# Designing a minibinder for a hemerythrin-like protein

The target was a hemerythrin-like domain-containing protein from Pseudomonadota.

Target sequence: MPRTGVLLSLSREHHTSLVIARAARNAAESNDAALYLTAVKRIEAHWHDMLASHFAQEEALLQLVEDTLDTEIVSRILAEHEELCMLACESCALDSAVRLRRFGDLLAAHVRYEERVLFPQIQSHPRIADETEEPY

Starting binder: QSAEEKLKEFLKKLLKQGLSRKERRKAFKKFFKKYLKDFLDELFGSNIDFGPEAFDEDDDEDIDDFLEIFKNTLGPEDPELAELFRRVFGL

A model of the two together, with the target as the first chain:
């Protein structure tokens, strides 16, 4: 069943996140400080421009339906949001190559989990299926 | 010419060529790697440097993740693109 409403919008944003994740992983492997700088600014911009709002929307959906989900699913999503937030923050103290590798790997795995595990379990829920672009 | 229009033209070409599913996946990887810069420029409005390898051709997880998103999102706004995608990849 194709996604509709707010989940459709979130899934479309995942395409951008996968591209950013791949660029971060490739930059981390380049051994090129200029590429590290560019990629770090890109993940910080992605956080500001899309990812923070994306996570806020997902967390709001989780609150609507979490009593129907395994607690392990909810805990994983929230923990991954928190770690991705830390990695994307300008105050992150990690070496750039390490930061970029961890961000890229985690973001790609996070998108995969949402697309293949989380969203399929919640997309038929009445509170989600009845929403056509839920303002949060 | 938008990245979406380029994708449609590419998928139409693949359907005419009589390729196996494996051959279609390989052709899609090459197409997507080649046009990835244009796709990102459309999204961010800037010239983006992807580093030495923007797409790992040996990493089937990358291509499978993009195909999963396409499967889950195509249809409502562009039925022609969704039908082409389904015919090429077997949905």
């Amino acid at each position: 069943m194709p996604r509709t409403g707010v989940l459709l919008s979130l899934s479309r944003e995942h395409h951008t996140s996968l591209v950013i994740a791949r660029a971060a992983r490739n930059a981390a492997e380049s051994n090129d400080a200029a590429l590290y700088l560019t990629a770090v600014k890109r993940i910080e911009a992605h956080w500001h421009d899309m990812l923070a709002s994306h996570f806020a929307q997902e967390e709001a959906l989780l609150q609507l339906v979490e009593d129907t989900l395994d607690t392990e699913i909810v805990s994983r999503i929230l923990a991954e949001h928190e770690e991705l937030c830390m990695l994307a923050c300008e105050s992150c103290a990690l070496d750039s190559a390490v930061r970029l590798r961890r961000f890229g790997d985690l973001l790609a795995a996070h998108v995969r989990y949402e697309e293949r595990v989380l969203f399929p379990q919640i997309q038929s829920h009445p509170r989600i299926a009845d929403e056509t672009e839920e303002p949060y | 010419q938008s990245a979406e229009e380029k994708l449609k033209e590419f998928l139409k070409k693949l359907l005419k060529q009589g390729l196996s599913r494996k051959e279609r996946r390989k052709a899609f990887k090459k197409f997507f790697k080649k046009y990835l810069k244009d796709f990102l420029d459309e999204l961010f409005g800037s010239n983006i440097d992807f580093g030495p390898e923007a797409f790992d051709e040996d990493d089937d997880e990358d291509i499978d993740d993009f195909l999963e998103i396409f499967k889950n999102t195509l249809g409502p706004e562009d039925p022609e693109l969704a039908e082409l995608f389904r015919r090429v990849f077997g949905l």

All structures and binding outcomes here were predicted by computer rather than measured.

## 1. F66→L

The first swap was F66→L in binder helix 3, where phenylalanine rested against target H15, L18 and V19. For this candidate, predicted binding deteriorated, and the starting design remained the template. No reliable bound arrangement emerged. The smaller leucine probably covered this largely nonpolar patch less well.

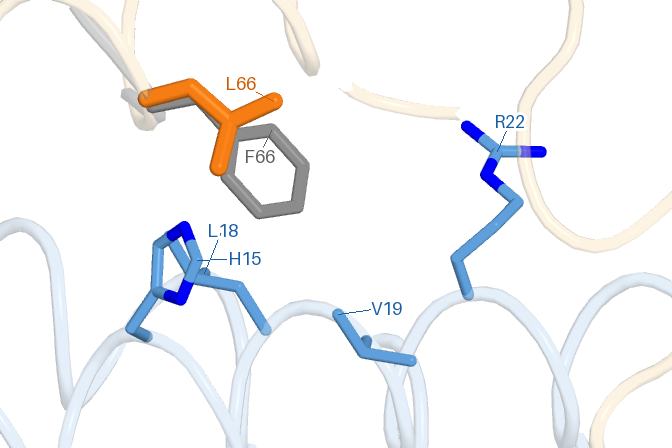
Binder F66→L, with the old side chain gray, the new one orange, and target H15, L18, V19 and R22 blue. Here and below, any dashes link polar atoms that lie close in one sampled model; the discussion ignores those that don't recur across predictions.

## 2. L40→V

L40→V shortened a side chain in binder helix 2 that only grazed target V19. Modelling suggested essentially unchanged binding, so the template stood. Valine brushed target T16 and V19. Binder F44 replaced F39 against target H15, among other gains and losses that may have cancelled out.

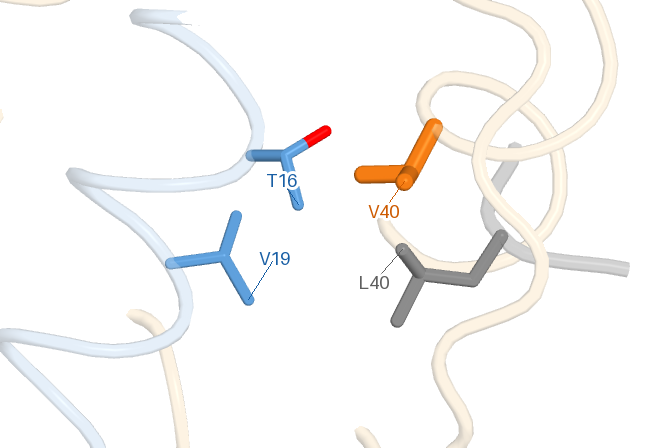
Binder L40→V near target T16 and V19, with the old binder overlaid on the new pose.

## 3. L40→D

L40→D put an acid in place of the same leucine beside target V19. Next to the template, this candidate was predicted to bind better, and it became the new template. Aspartate hydrogen-bonded to target H15, while binder F44 and S46 settled against target H15 and T16, respectively. A polar partner for the histidine was probably more useful than a marginal hydrophobic contact.

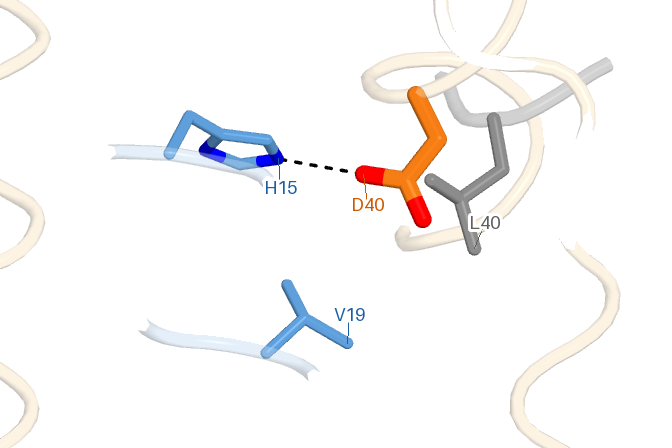
Binder L40→D near target H15 and V19, with the old binder overlaid on the new pose.

## 4. A54→G, F55→W and D59→F

A54→G, F55→W and D59→F altered the binder loop. A54 had a backbone hydrogen bond to target N26, F55 lay against target R22, and D59 formed a salt bridge with that arginine.

Following these swaps, the binder was expected to bind less tightly, and they were dropped. F59 lay against target R22 but offered no charge, W55 found no lasting contact, and G54 grazed target V19. Lost charge pairing or a more flexible loop could have contributed.

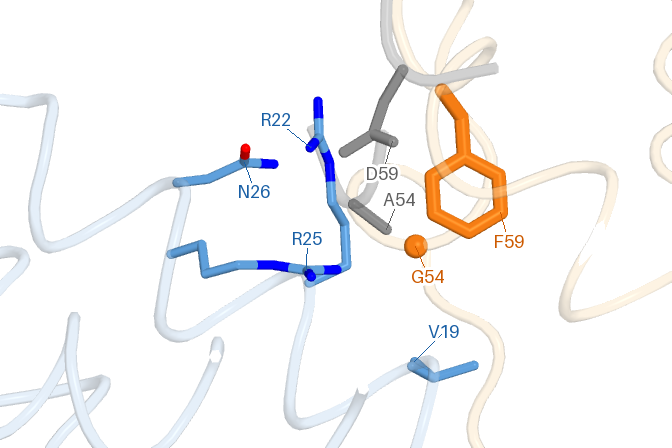
Binder A54→G and D59→F with target V19, R22, R25 and N26.

## 5. N72→E

N72→E replaced an amide in binder helix 3 that leaned on target R3 and hydrogen-bonded to target E115. The swap was expected to weaken binding greatly and was discarded. The complex could not be modelled with confidence. Glutamate probably removed a hydrogen-bond donor and set two negative charges side by side.

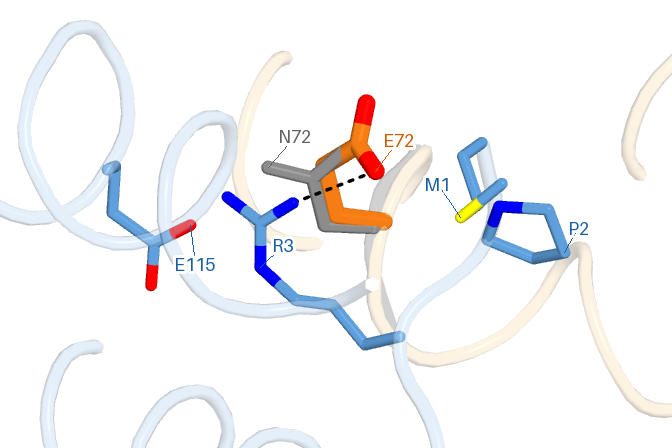
Binder N72→E with target M1, P2, R3 and E115.

## 6. F70→L

F70→L removed a ring in binder helix 3 that touched target H15. Given this swap, the binder was predicted to bind about the same, and the template kept F70. Leucine made no persistent target contact, suggesting that this ring's contribution was dispensable.

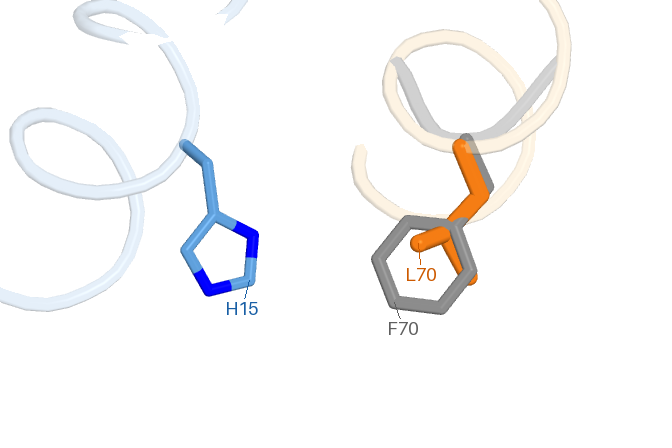
Binder F70→L beside target H15.

## 7. D40→E, F50→L and I69→F

This candidate combined D40→E, F50→L and I69→F. Binder D40 had hydrogen-bonded to target H15, loop residue F50 had touched target V19, I20 and R42, and I69 in helix 3 had rested on target H15 and E115.

Predicted binding deteriorated sharply, and the template stood. No dependable complex emerged. Crowding by the larger F69 was plausible, but the longer acid or smaller loop residue could also have been responsible.

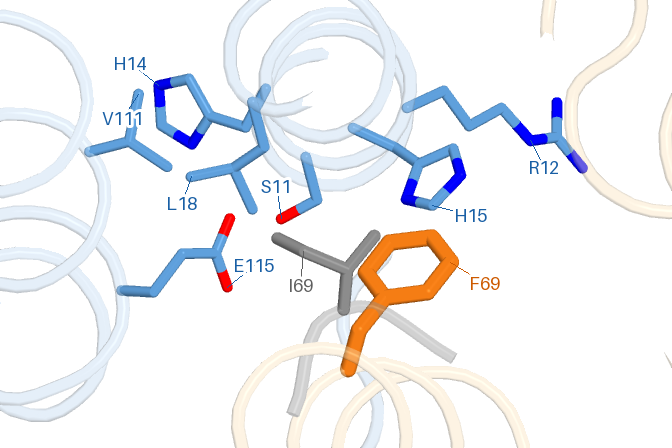
Binder I69→F among target S11, R12, H14, H15, L18, V111 and E115.

## 8. F66→L

F66→L returned on the template carrying D40, where the ring still covered target H15, L18 and V19. Modelling suggested much poorer binding, and the swap was rejected. Again the binder could not be placed reliably, strengthening the inference that this patch needed more than leucine's hydrophobicity.

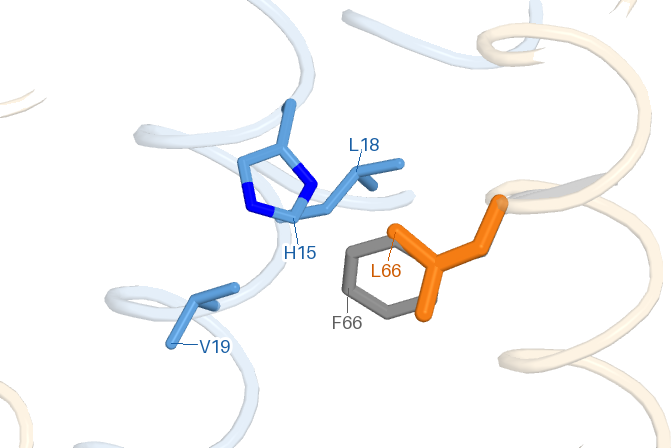
Binder F66→L with target H15, L18 and V19.

## 9. I69→S

I69→S introduced a small polar residue where binder isoleucine lay against target H15 and E115. Next to the template, the candidate was predicted to bind worse and was set aside.

The binder shifted, with serine hydrogen-bonding to target H15 and still touching target E115. Binder D40 lost its own bond to that histidine. The new hydrogen bonds apparently did not repay this loss and the reduced nonpolar bulk.

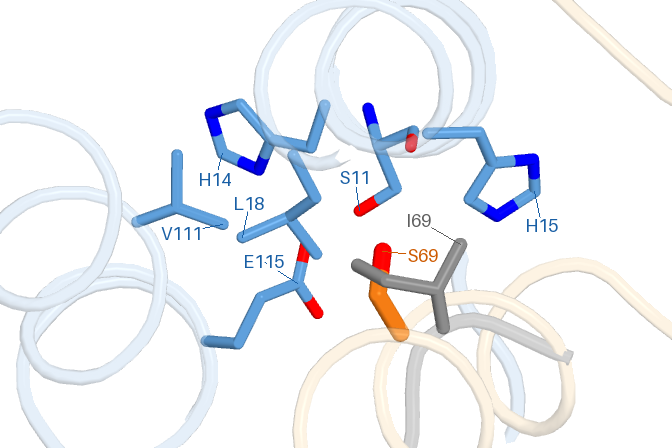
Binder I69→S among target S11, H14, H15, L18, V111 and E115.

## 10. D49→E

D49→E lengthened a binder loop acid that scarcely reached target R42. Following the swap, the binder was expected to bind about as tightly as the template, which was retained. Glutamate also only skimmed the arginine, so the extra reach apparently bought little.

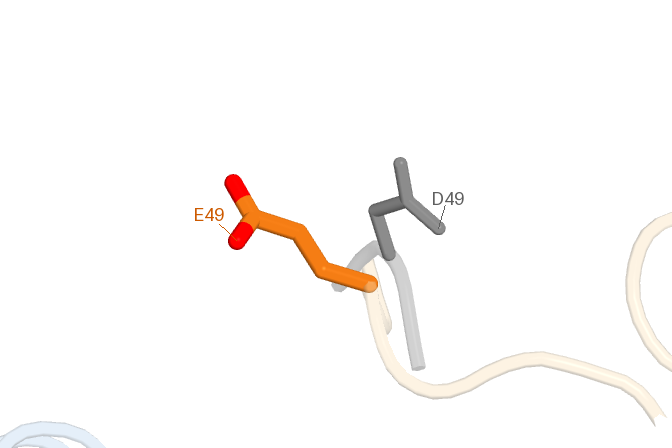
Binder D49→E, with no target residue near enough to draw.

## 11. P76→A

P76→A replaced a proline in binder helix 3 that sat against target P2. The swap was expected to improve binding and entered the template. Alanine only brushed target P2, R3 and L8, but binder E77 now met target L8, and binder L43 gained a backbone hydrogen bond to target R12. Relieving proline's backbone constraint may have let the binder seat better.

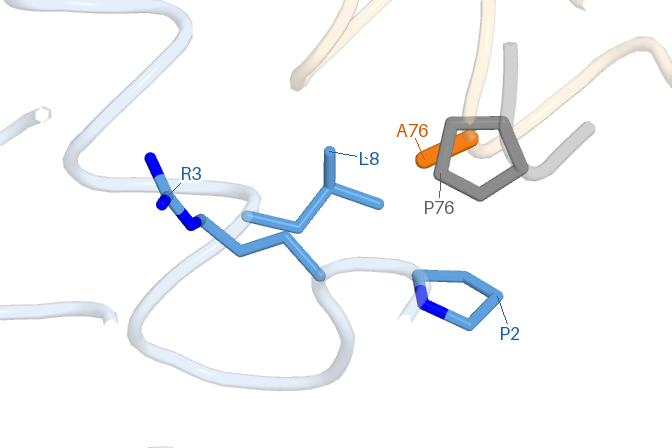
Binder P76→A with target P2, R3 and L8.

## 12. D56→H, N72→E and A76→S

D56→H, N72→E and A76→S came together. Binder loop residue D56 had grazed target N26, N72 had engaged target R3 and E115, and A76 had lightly touched target P2, R3 and L8.

With these swaps, the binder was predicted to bind far worse, and none was kept. In a shifted pose, E72 formed a salt bridge with target R3, S76 hydrogen-bonded to that arginine's backbone, and H56 stayed peripheral. Given its result alone, N72→E was the likeliest cause despite the new charge pair.

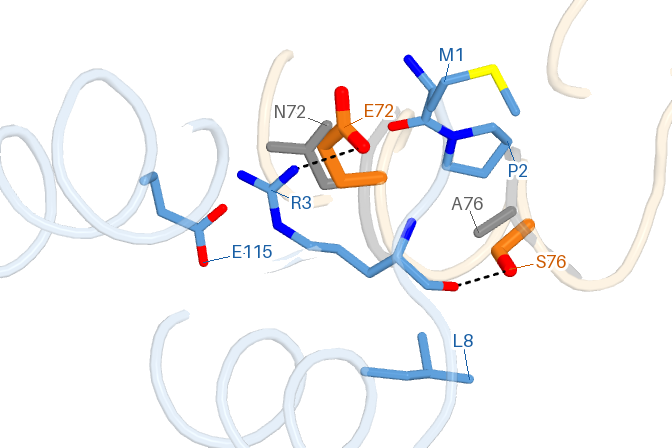
Binder N72→E and A76→S with target M1, P2, R3, L8 and E115.

## 13. D40→Y, A54→V and I69→V

This candidate combined D40→Y, A54→V and I69→V. Binder D40 had bonded to target H15, A54 had skimmed target V19, R22 and N26, and I69 had rested on target H15 and E115.

Predicted binding improved, and all three swaps joined the template. Y40 both hydrogen-bonded to target H15 and lay against it, V54 fitted against target V19 and R22, and V69 preserved isoleucine's contacts. Binder E61 gained salt bridges to target R22 and R25, while binder D62 lost its bridge to the former. Added packing probably helped, though no single swap could be credited.

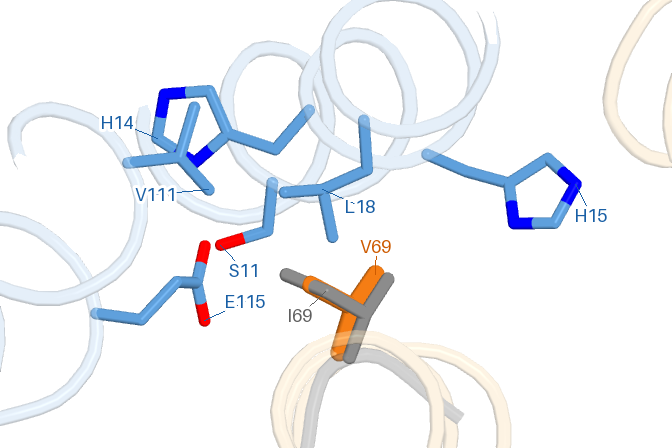
Binder I69→V among target S11, H14, H15, L18, V111 and E115.

## 14. D49→N, F50→T and F66→M

D49→N, F50→T and F66→M changed the binder's loop and helix 3. D49 had grazed target R42, F50 had touched target V19, and F66 had covered target H15, L18 and V19.

Modelling suggested poorer binding, so the template stood. N49 gained a backbone hydrogen bond to target R42, but neither T50 nor M66 covered target V19, and binder D62 took over E61's salt bridges. Removing both rings from that valine was a plausible cause.

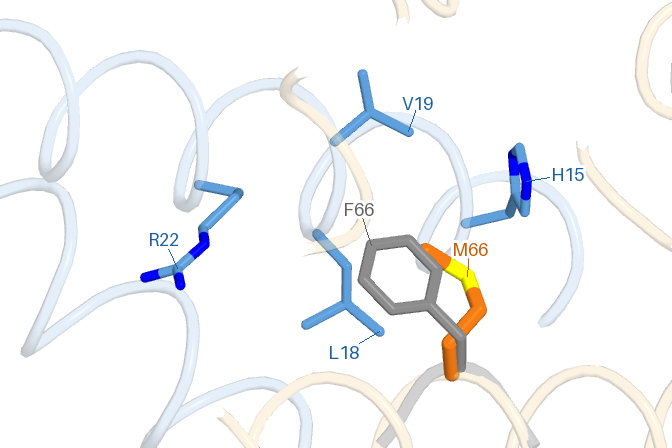
Binder F66→M with target H15, L18, V19 and R22.

## 15. L74→M

L74→M changed a residue in binder helix 3 with no stable target contact. Compared with the template, the candidate was predicted to bind worse and was dropped. Methionine made no lasting contact either, while binder F66 lost touch with target H15. An indirect packing effect was possible, but the contacts left the cause unclear.

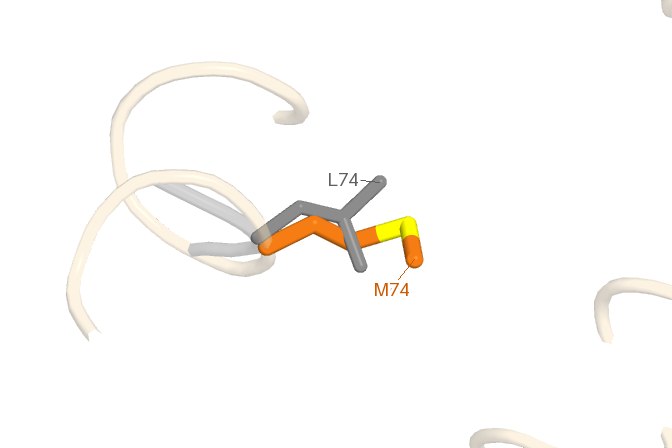
Binder L74→M, with no target residue near enough to draw.

## 16. E53→Q, F66→L and T73→Y

E53→Q, F66→L and T73→Y were applied together. Binder loop residue E53 had brushed target R42, F66 had covered target H15, L18 and V19, and T73 in helix 3 had nestled among target L8, S11 and R12.

Following these swaps, the binder was expected to bind much less tightly, and they were discarded. No trustworthy pose emerged. F66→L had already been unfavorable alone, and the bulky tyrosine may have added crowding.

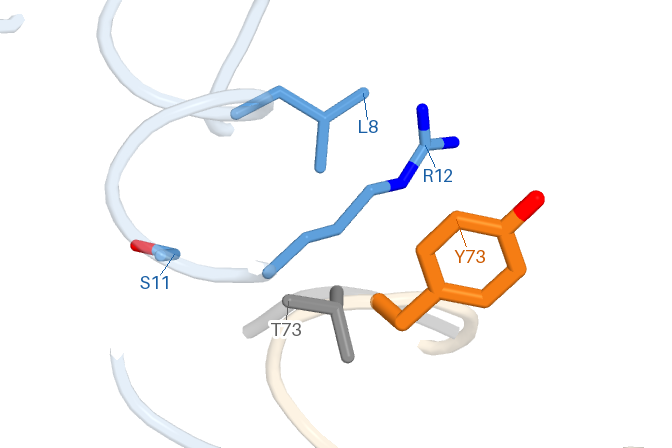
Binder T73→Y near target L8, S11 and R12, with the candidate overlaid on the earlier design's pose.

## 17. L43→S, E53→Q and N72→L

Next came L43→S, E53→Q and N72→L. L43 in binder helix 2 had no consistent target contact, E53 had grazed target R42, and N72 had touched target R3 and bonded to target E115.

The combination was expected to weaken binding greatly and was rejected. The binder's placement was uncertain. Leucine's side chain, like glutamate's, could not donate asparagine's hydrogen bond, a plausible but unisolated cause.

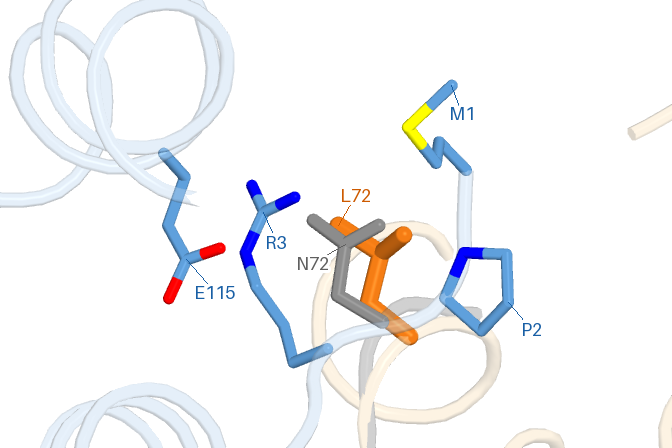
Binder N72→L with target M1, P2, R3 and E115.

## 18. F44→L, E53→F and F70→L

F44→L, E53→F and F70→L redistributed the binder's aromatic rings. F44 in helix 2 and F70 in helix 3 had both touched target H15, while E53 had skimmed target R42.

Given these swaps, the binder was predicted to bind far worse, and the template stood. No convincing complex formed in the model. Because F70→L alone had been tolerated earlier, suspicion fell on the other swaps or on losing both rings together.

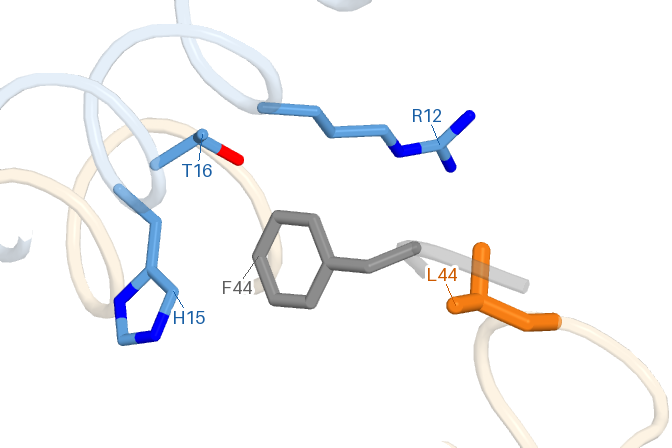
Binder F44→L near target R12, H15 and T16, with the candidate overlaid on the earlier design's pose.

## 19. E53→S, D64→L and D65→N

E53→S, D64→L and D65→N neutralized three binder acids. E53 and D64 had grazed target R42 and R116, respectively. D65 in helix 3 had touched target L18 and formed salt bridges with target R112 and R116.

Predicted binding deteriorated sharply, and the swaps were dropped. N65 still touched target L18 and hydrogen-bonded to target R112, but its salt bridges were gone. S53 and L64 stayed peripheral, and binder E61 left target R22 and R25 for R112. Less negative charge probably suited this arginine-rich surface poorly.

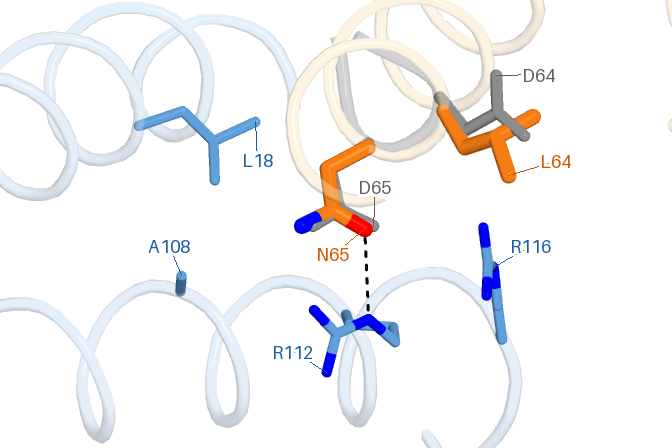
Binder D65→N and D64→L with target L18, A108, R112 and R116.

## What the predictions favored

The best design was candidate 13, predicted to bind far better than the start. Its net swaps were L40→Y (by way of aspartate), A54→V, I69→V and P76→A.

Final binder: QSAEEKLKEFLKKLLKQGLSRKERRKAFKKFFKKYLKDFYDELFGSNIDFGPEVFDEDDDEDIDDFLEVFKNTLGAEDPELAELFRRVFGL

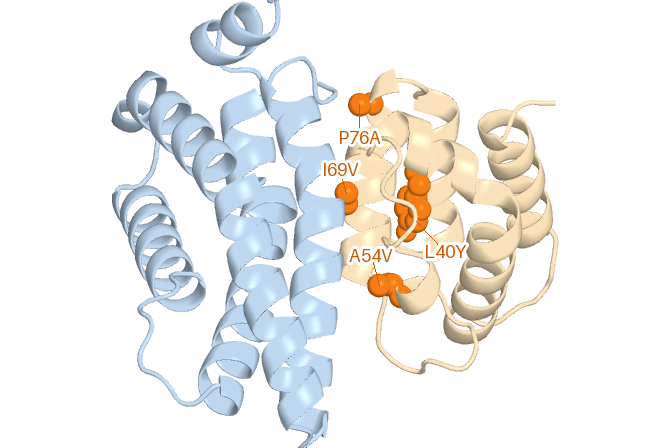
The final complex, with the target pale blue, the binder pale orange, and side chains differing from the start as orange spheres.

The predictions favored aromatic and nonpolar cover for target H15, L18 and V19, centered on binder F66 and supported by F44, F50 and V54. Binder position 40 did best hydrogen-bonding to target H15, as aspartate or tyrosine, while position 69 suited a branched nonpolar residue, isoleucine or valine.

Around this patch, they favored binder N72 as a donor to target E115, and alanine over proline at position 76. Binder acids matched the target's arginines: D59 and E61 near target R22 and R25, D65 with target R112 and R116, and E77 with target R12.

In the binder, the predictions argued against leucine at 66, serine at 69, glutamate at 72 and methionine at 74. Less certainly, since the swaps came in groups, they disfavored large rings at 69 or 73, stripping several rings from the central patch, and neutralizing the acids facing the target's arginines.